The starting design is an 85-residue minibinder that is modelled against a KTSC domain, meeting it with two helices and the long loop between them. All structures and binding effects described here are computed predictions, and none has been measured.

Target sequence: MKRQKVLSPTIRSIGWSSDYNVLEVEFINNFIYQYYYITKSKYLNLMHSPSIETGLLYLGKIHPYRRVFP

Starting binder sequence: MSLKEKLKKVAKKFQKELNKVDNETDKLFFKLNPNYKYGAGPEEESNIPKPSPETIKLFQKEEKMVEKIDKRKEKVVEEIEKLEQ

Folding the sequences together gives this model.
Amino acid sequence: MKRQKVLSPTIRSIGWSSDYNVLEVEFINNFIYQYYYITKSKYLNLMHSPSIETGLLYLGKIHPYRRVFP
Amino acid sequence: MSLKEKLKKVAKKFQKELNKVDNETDKLFFKLNPNYKYGAGPEEESNIPKPSPETIKLFQKEEKMVEKIDKRKEKVVEEIEKLEQ
């Protein structure tokens, strides 16, 4: 999945797949997480959030997620 | 009204439209998936089922609705910027 760099103290990059509705997040400690059932509107709201790390905490309360690396 | 204020009003209007699509999509998702549990857990608790074909169709419809909203927003922003230049 292609990811783009973001301005955040804890998150290095974020990508989203419209084919699978999966959000993929790379943290600065090199952990990679996938969040599932992510719609386009939820992805756009995250990427336009003033604090992406805070928006991601909210998504994690609603959506299942999994650490996929390491 | 300044350009900045006009663009802020436009952004706010289209954000309300996106929120409506998001809310309606969530409503339909939970109707299609009445046993869905919030999975805010560690990865070892996760048994994440694949979305049903109906859920996939719902997400595809949502994506098309969002794309239409984004295109309308882009046109409105272009019109405002032309008039102020």

On the binder's first helix, Q15 hydrogen-bonds to target N45, while D22 and D26 form salt bridges with target K42. The loop runs across target Y36, Y37, I62 and P64. On the second helix, binder F59 lies against target N21, Y37 and T39, and binder E62, E63, V66 and E67 gather around the start of a target helix at K40 and S41. Each step mutates the binder and is compared with the current lead, initially this design.

Step 1 makes E62Q. The glutamate contacts target T39 and K40 and hydrogen-bonds to the backbone of K40 and S41, as well as to the S41 side chain. Predicted affinity is far lower, and the starting design is kept. The variant cannot be placed reliably. A likely explanation is that the exposed NH groups and partial positive charge at the start of a helix suit a carboxylate better than a neutral amide.

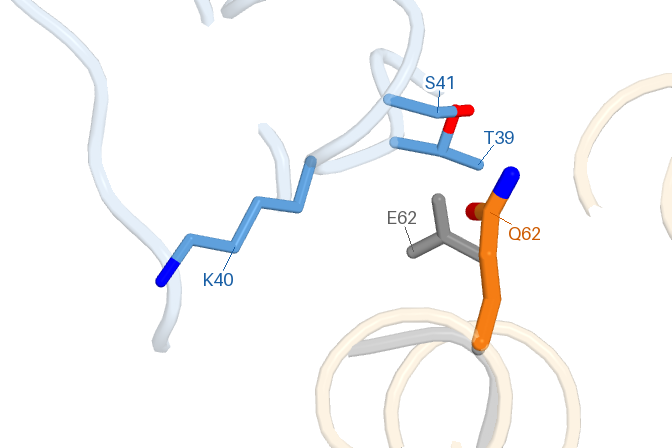
E62Q is laid onto the earlier pose, with the old side chain in gray, the new one in orange and target T39, K40 and S41 in blue. Dashes in these pictures mark polar contacts in a single prediction; the text follows the consensus of the predictions, so the two can differ.

Step 2, F59Y, adds a hydroxyl to the ring that rests against target N21, Y37 and T39. The mutation is computed to be unfavorable and is dropped. Tyrosine keeps the same neighbors, while binder P49 gains contact with target Y37 and binder I48 loses target P64. The hydroxyl finds no hydrogen-bond partner on the target, which may make it costly to accommodate.

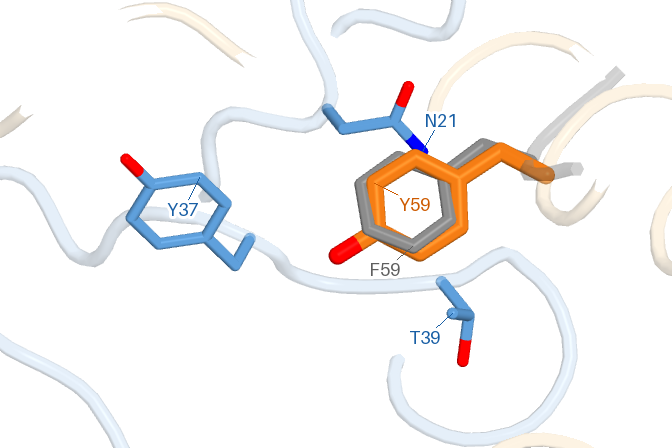
F59Y is shown with target N21, Y37 and T39.

In step 3, Y38S replaces a loop tyrosine that leans on target I62. This is predicted to boost binding, and the variant becomes the current lead. Serine still touches I62 and adds a hydrogen bond to the backbone of target K61, suggesting that a short polar group able to reach the main chain is worth more here than a large ring.

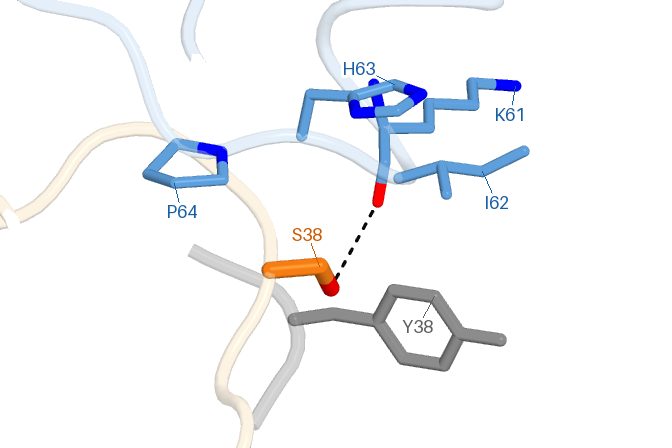
Y38S is shown beside target K61, I62, H63 and P64.

Step 4 combines D26E/F59M/E62Q, altering the salt bridge to target K42, the ring beside target Y37 and the carboxylate at target K40 and S41. The variant comes out far behind in the prediction and is discarded. No dependable binding mode emerges. E62Q was strongly unfavorable alone and could account for this, so little can be concluded about the other two mutations.

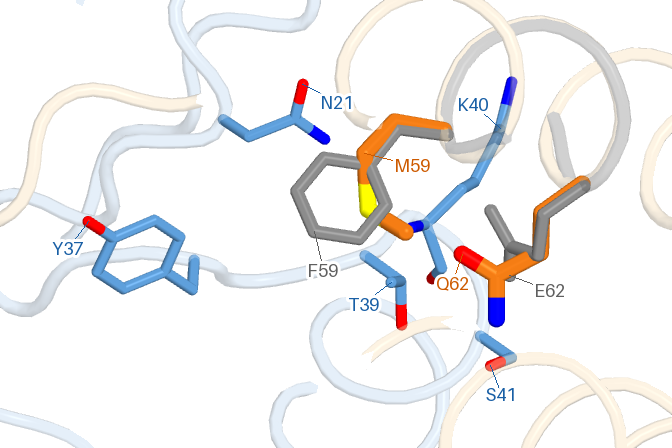
E62Q and F59M are laid onto the earlier pose near target N21, Y37, T39, K40 and S41.

Step 5 introduces F29I on the first helix, where phenylalanine contacts target Y37. It is predicted to be strongly deleterious, and F29 stays. Isoleucine still reaches Y37, but the binder shifts: its P49 and P51 lose their hydrogen bond and contact, respectively, with that tyrosine, and its D22 loses the salt bridge to target K42. The phenyl ring may help seat the neighboring loop.

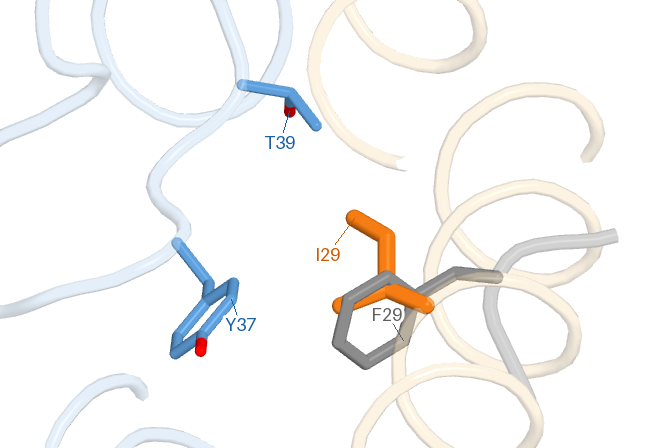
F29I is shown with target Y37 and T39.

Step 6 tests F29L/A40L/I48F. In the current lead, F29 touches target Y37, A40 touches target Y65, and I48 lies against target Y36 and R66. Predicted affinity is lower, so none of the three is kept. L29 retains Y37, L40 extends to target Y33 and R66, and F48 sits instead against target Y20 and V22. Binder G39 gains backbone hydrogen bonds, but binder P49 loses its bond to Y37. The rearranged loop contacts may cost more than they return, although no single mutation can be blamed.

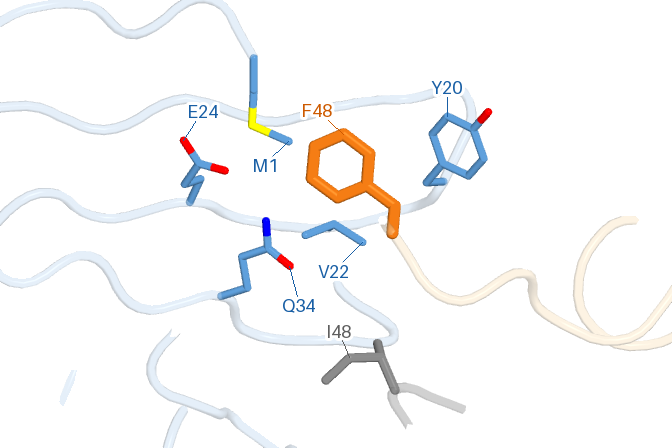
I48F is shown near target M1, Y20, V22, E24 and Q34, with the old binder laid onto the new pose.

Step 7, V66G, removes a second-helix side chain that sits against target K40 and S41. The mutation is predicted to diminish binding sharply and is not retained. The resulting complex is too uncertain for contacts to be assigned. Glycine offers no side chain for packing and tends to destabilize helices, and either effect could loosen the segment carrying binder E62.

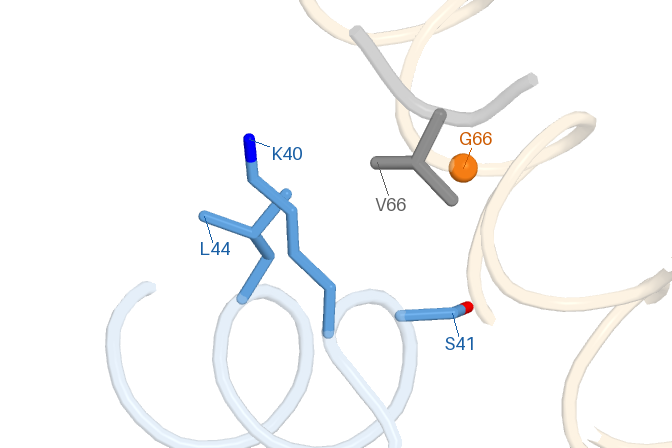
V66G is shown with target K40, S41 and L44.

In step 8, F59Q puts a polar amide in place of the ring that meets target N21, Y37 and T39. This is computed to be highly unfavorable, leaving the current lead unchanged. The variant has no trustworthy placement. Together with F59Y, the result suggests that this patch prefers a wholly nonpolar ring.

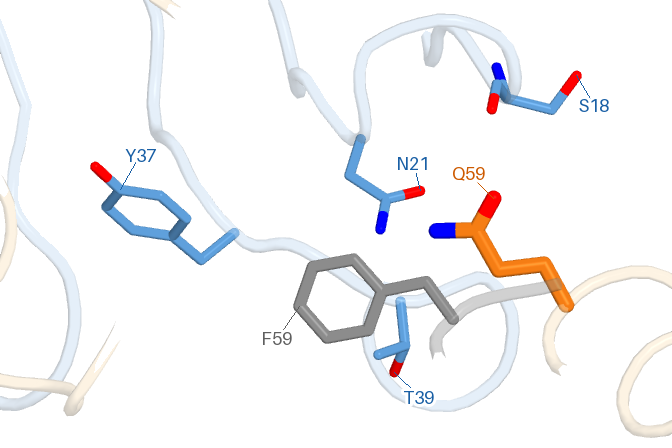
F59Q is shown among target S18, N21, Y37 and T39.

Step 9 makes T25Q at a first-helix position that only grazes target T39. Predicted affinity is much lower, and threonine is kept. Glutamine makes fuller contact with T39, and binder E45 gains a salt bridge to target R66. These added contacts do not explain the result.

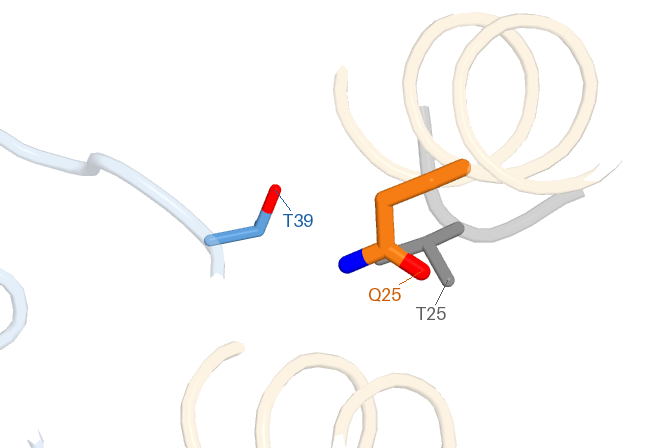
T25Q is shown next to target T39.

Step 10, S38L, replaces the serine that touches target I62 and hydrogen-bonds to the backbone of target K61. Leucine comes out behind in the prediction and is set aside. Like the original tyrosine, it contacts I62 without making the hydrogen bond, which supports that bond as the source of serine's advantage.

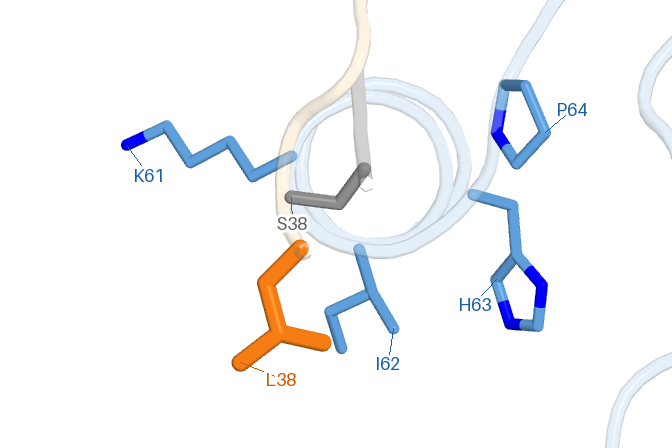
S38L is shown beside target K61, I62, H63 and P64.

Step 11 introduces G41Y at a loop glycine in marginal contact with target Y65. Predicted affinity is higher, and this variant takes over as the current lead. The tyrosine lies against target P64, and the backbones of binder Y41 and G39 both hydrogen-bond to the backbone of Y65. Binder S38 also gains contact with target H63. Replacing a flexible glycine plausibly steadies the loop along this target strand while adding buried surface.

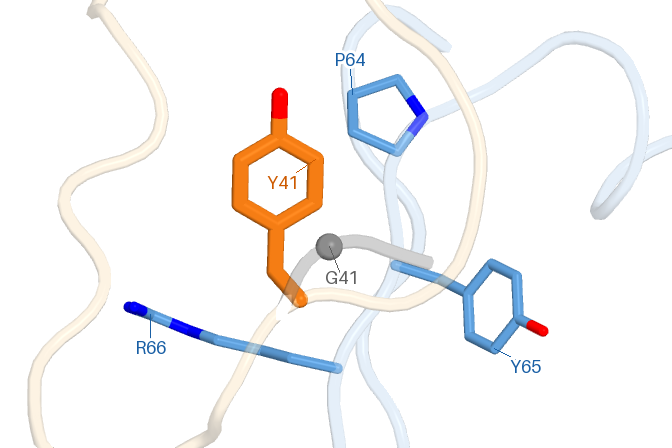
G41Y is shown along target P64, Y65 and R66.

Step 12 combines Q15E/Y41D/E62F. Q15 hydrogen-bonds to target N45, Y41 engages target P64 and Y65, and E62 bonds to target K40 and S41. The set is predicted to be severely deleterious and is discarded. The binder moves, E15 and D41 hold no lasting contact, and F62 merely brushes target I62. Disrupting all three binder segments at once probably explains the loss, but their shares cannot be separated.

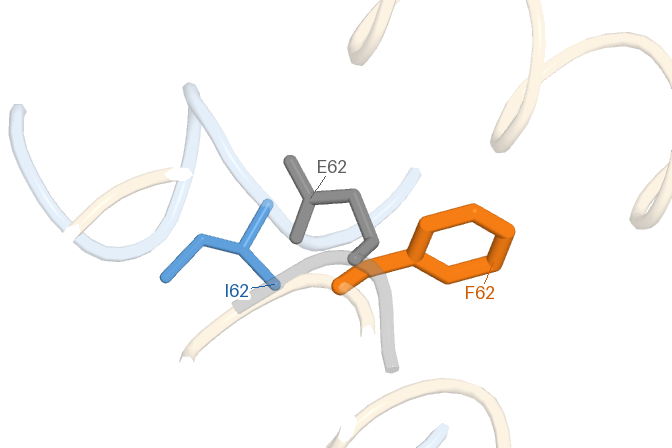
E62F is shown near target I62, with the old binder laid onto the new pose.

Step 13 tests Q15R/A40E/E45N. Beforehand, Q15 bonds to target N45, A40 touches target Y65, and binder E45 has no consistent partner. The combination is computed to be favorable and becomes the current lead. R15 lightly touches target N45, H48 and S49, E40 stays against Y65, and the backbone of binder N45 hydrogen-bonds to target R66. Binder N19 also picks up a hydrogen bond to target N45. The new bonds may contribute, though no mutation is isolated.

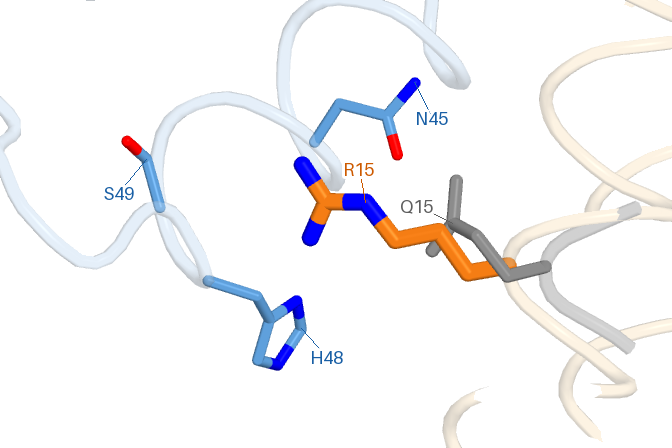
Q15R is shown with target N45, H48 and S49.

In step 14, E67D shortens an acidic side chain that rests against target K40 and forms a salt bridge with it. The mutation is predicted to be neutral, so E67 remains. Aspartate gives up the packing but keeps the salt bridge, and binder E63 forms another with K40. Charge pairing here appears to tolerate either length.

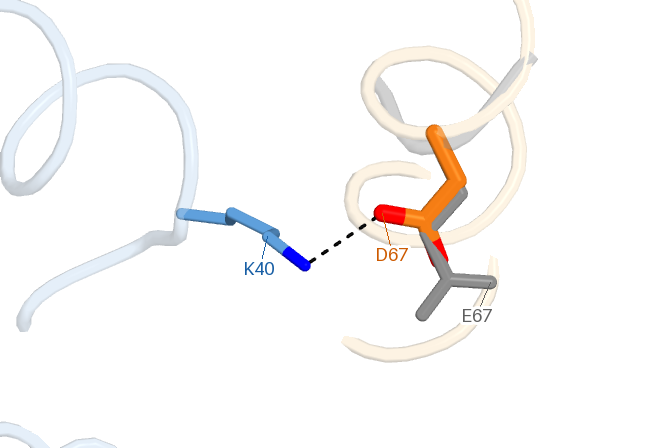
E67D is shown with target K40.

Step 15 makes A11R at a first-helix position with no persistent target contact. Predicted affinity is essentially unchanged, and the current lead stands. Arginine also finds no steady partner, consistent with a position outside the interface.

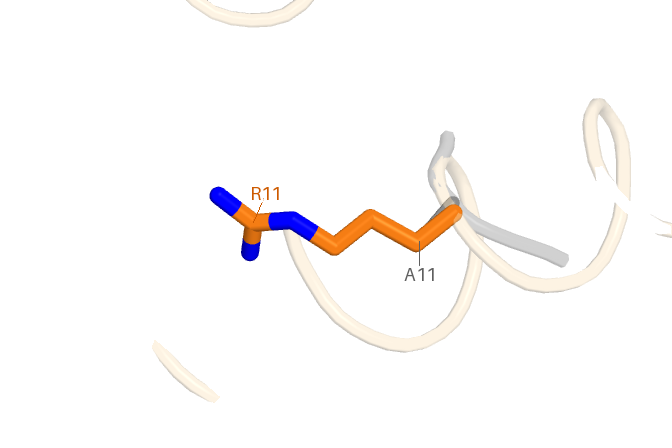
A11R is shown with no target residue close enough to draw.

Step 16 combines D22A/E62D/V66A. D22 forms a salt bridge with target K42, E62 hydrogen-bonds to target K40 and S41, and V66 sits against the same pair. The variant comes out ahead in the prediction and is carried forward as the current lead. D62 preserves the glutamate's hydrogen bonds, A66 still meets K40 and S41, and A22 touches K42 without the charge pair. Binder R15 settles against target H48 and S49, and binder L18 against target S41, although hydrogen bonds from binder N19 and Y36 to target N45 and H63 are lost. The three shorter side chains may together let the helices sit closer to the target.

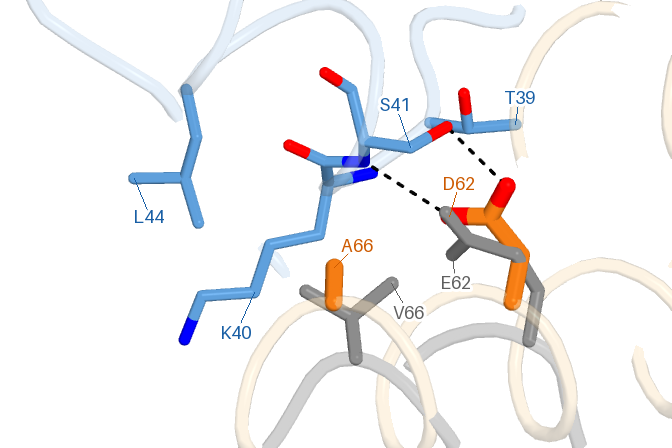
E62D and V66A are shown with target T39, K40, S41 and L44.

Step 17, P51L, changes a loop proline that contacts target Y37. The prediction puts the two designs about level, and proline is kept. Leucine makes the same contact, while binder G39 loses a backbone hydrogen bond to target H63. Either nonpolar side chain seems adequate here.

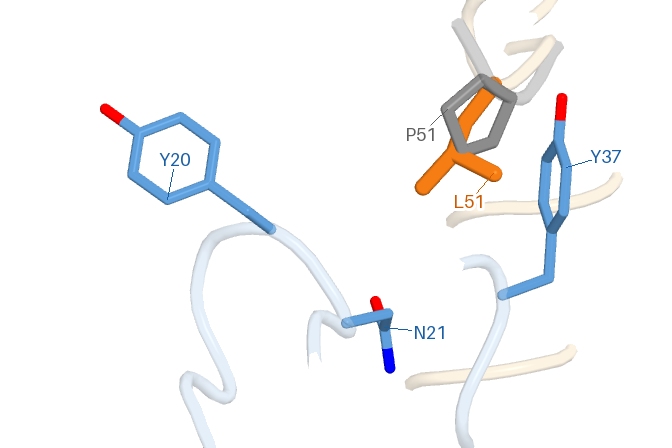
P51L is shown near target Y20, N21 and Y37.

Step 18 introduces D62N, neutralizing the aspartate that touches target T39 and hydrogen-bonds to target K40 and S41. This is predicted to diminish binding greatly and is not adopted. The binder shifts, leaving N62 in only faint contact with target Y37, and binder R15, L18 and Y36 lose their contacts with target S49, N45 and I62, respectively. As with E62Q, an amide of similar size does not replace the acid, which points to the charge itself.

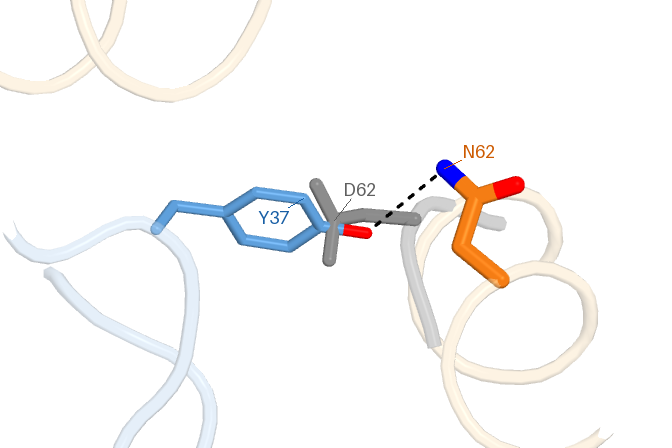
D62N is shown near target Y37, with the old binder laid onto the new pose.

Step 19 tests L18I/E43K/D62R. L18 lies against target S41, L44 and N45, E43 forms a salt bridge with target R67, and D62 caps the target helix at K40 and S41. Predicted affinity is far lower, and the current lead is retained. No reliable arrangement is found. Both charge reversals would put positive groups at electropositive sites, and the earlier results at binder position 62 make D62R a likely contributor.

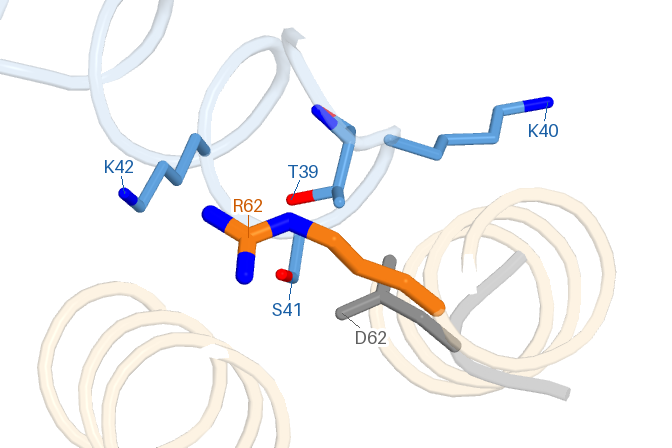
D62R is laid onto the earlier pose beside target T39, K40, S41 and K42.

The best design overall is the one from step 16, which carries Q15R/D22A/Y38S/A40E/G41Y/E45N/E62D/V66A. Its predicted affinity is far higher than that of the starting design, and its interface is modelled with confidence.

Final binder sequence: MSLKEKLKKVAKKFRKELNKVANETDKLFFKLNPNYKSGEYPEENSNIPKPSPETIKLFQKDEKMAEKIDKRKEKVVEEIEKLEQ

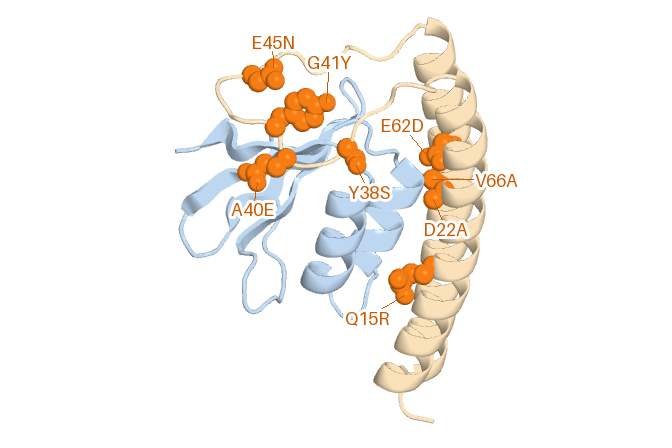
The final complex shows the target in pale blue and the binder in pale orange, with side chains that differ from the start as orange spheres.

Against this target, the predictions most consistently favor a carboxylate at binder position 62, accepting hydrogen bonds where the target helix begins at K40 and S41. Aspartate and glutamate both serve, whereas every variant with an amide, aromatic or basic residue there is computed to be far worse. Nearby, binder position 66 suits a small nonpolar side chain such as alanine or valine, but not glycine, and position 67 accepts either acid opposite target K40.

Around target Y37, the predictions favor phenylalanine at binder positions 29 and 59, with proline or leucine at 51. Along target K61 to Y65, they favor a loop that bonds to the main chain, with serine at binder position 38 and tyrosine at 41. Binder R15, A22, E40 and N45 belong to favorable combinations, as do D62 and A66, but their individual advantages are unresolved.

The changes to avoid, according to the predictions, are loss of the charge at binder position 62, added polarity at 59, isoleucine at 29, bulky residues at 38 and glutamine at 25. That glutamine also shows that extra contacts alone do not guarantee higher predicted affinity.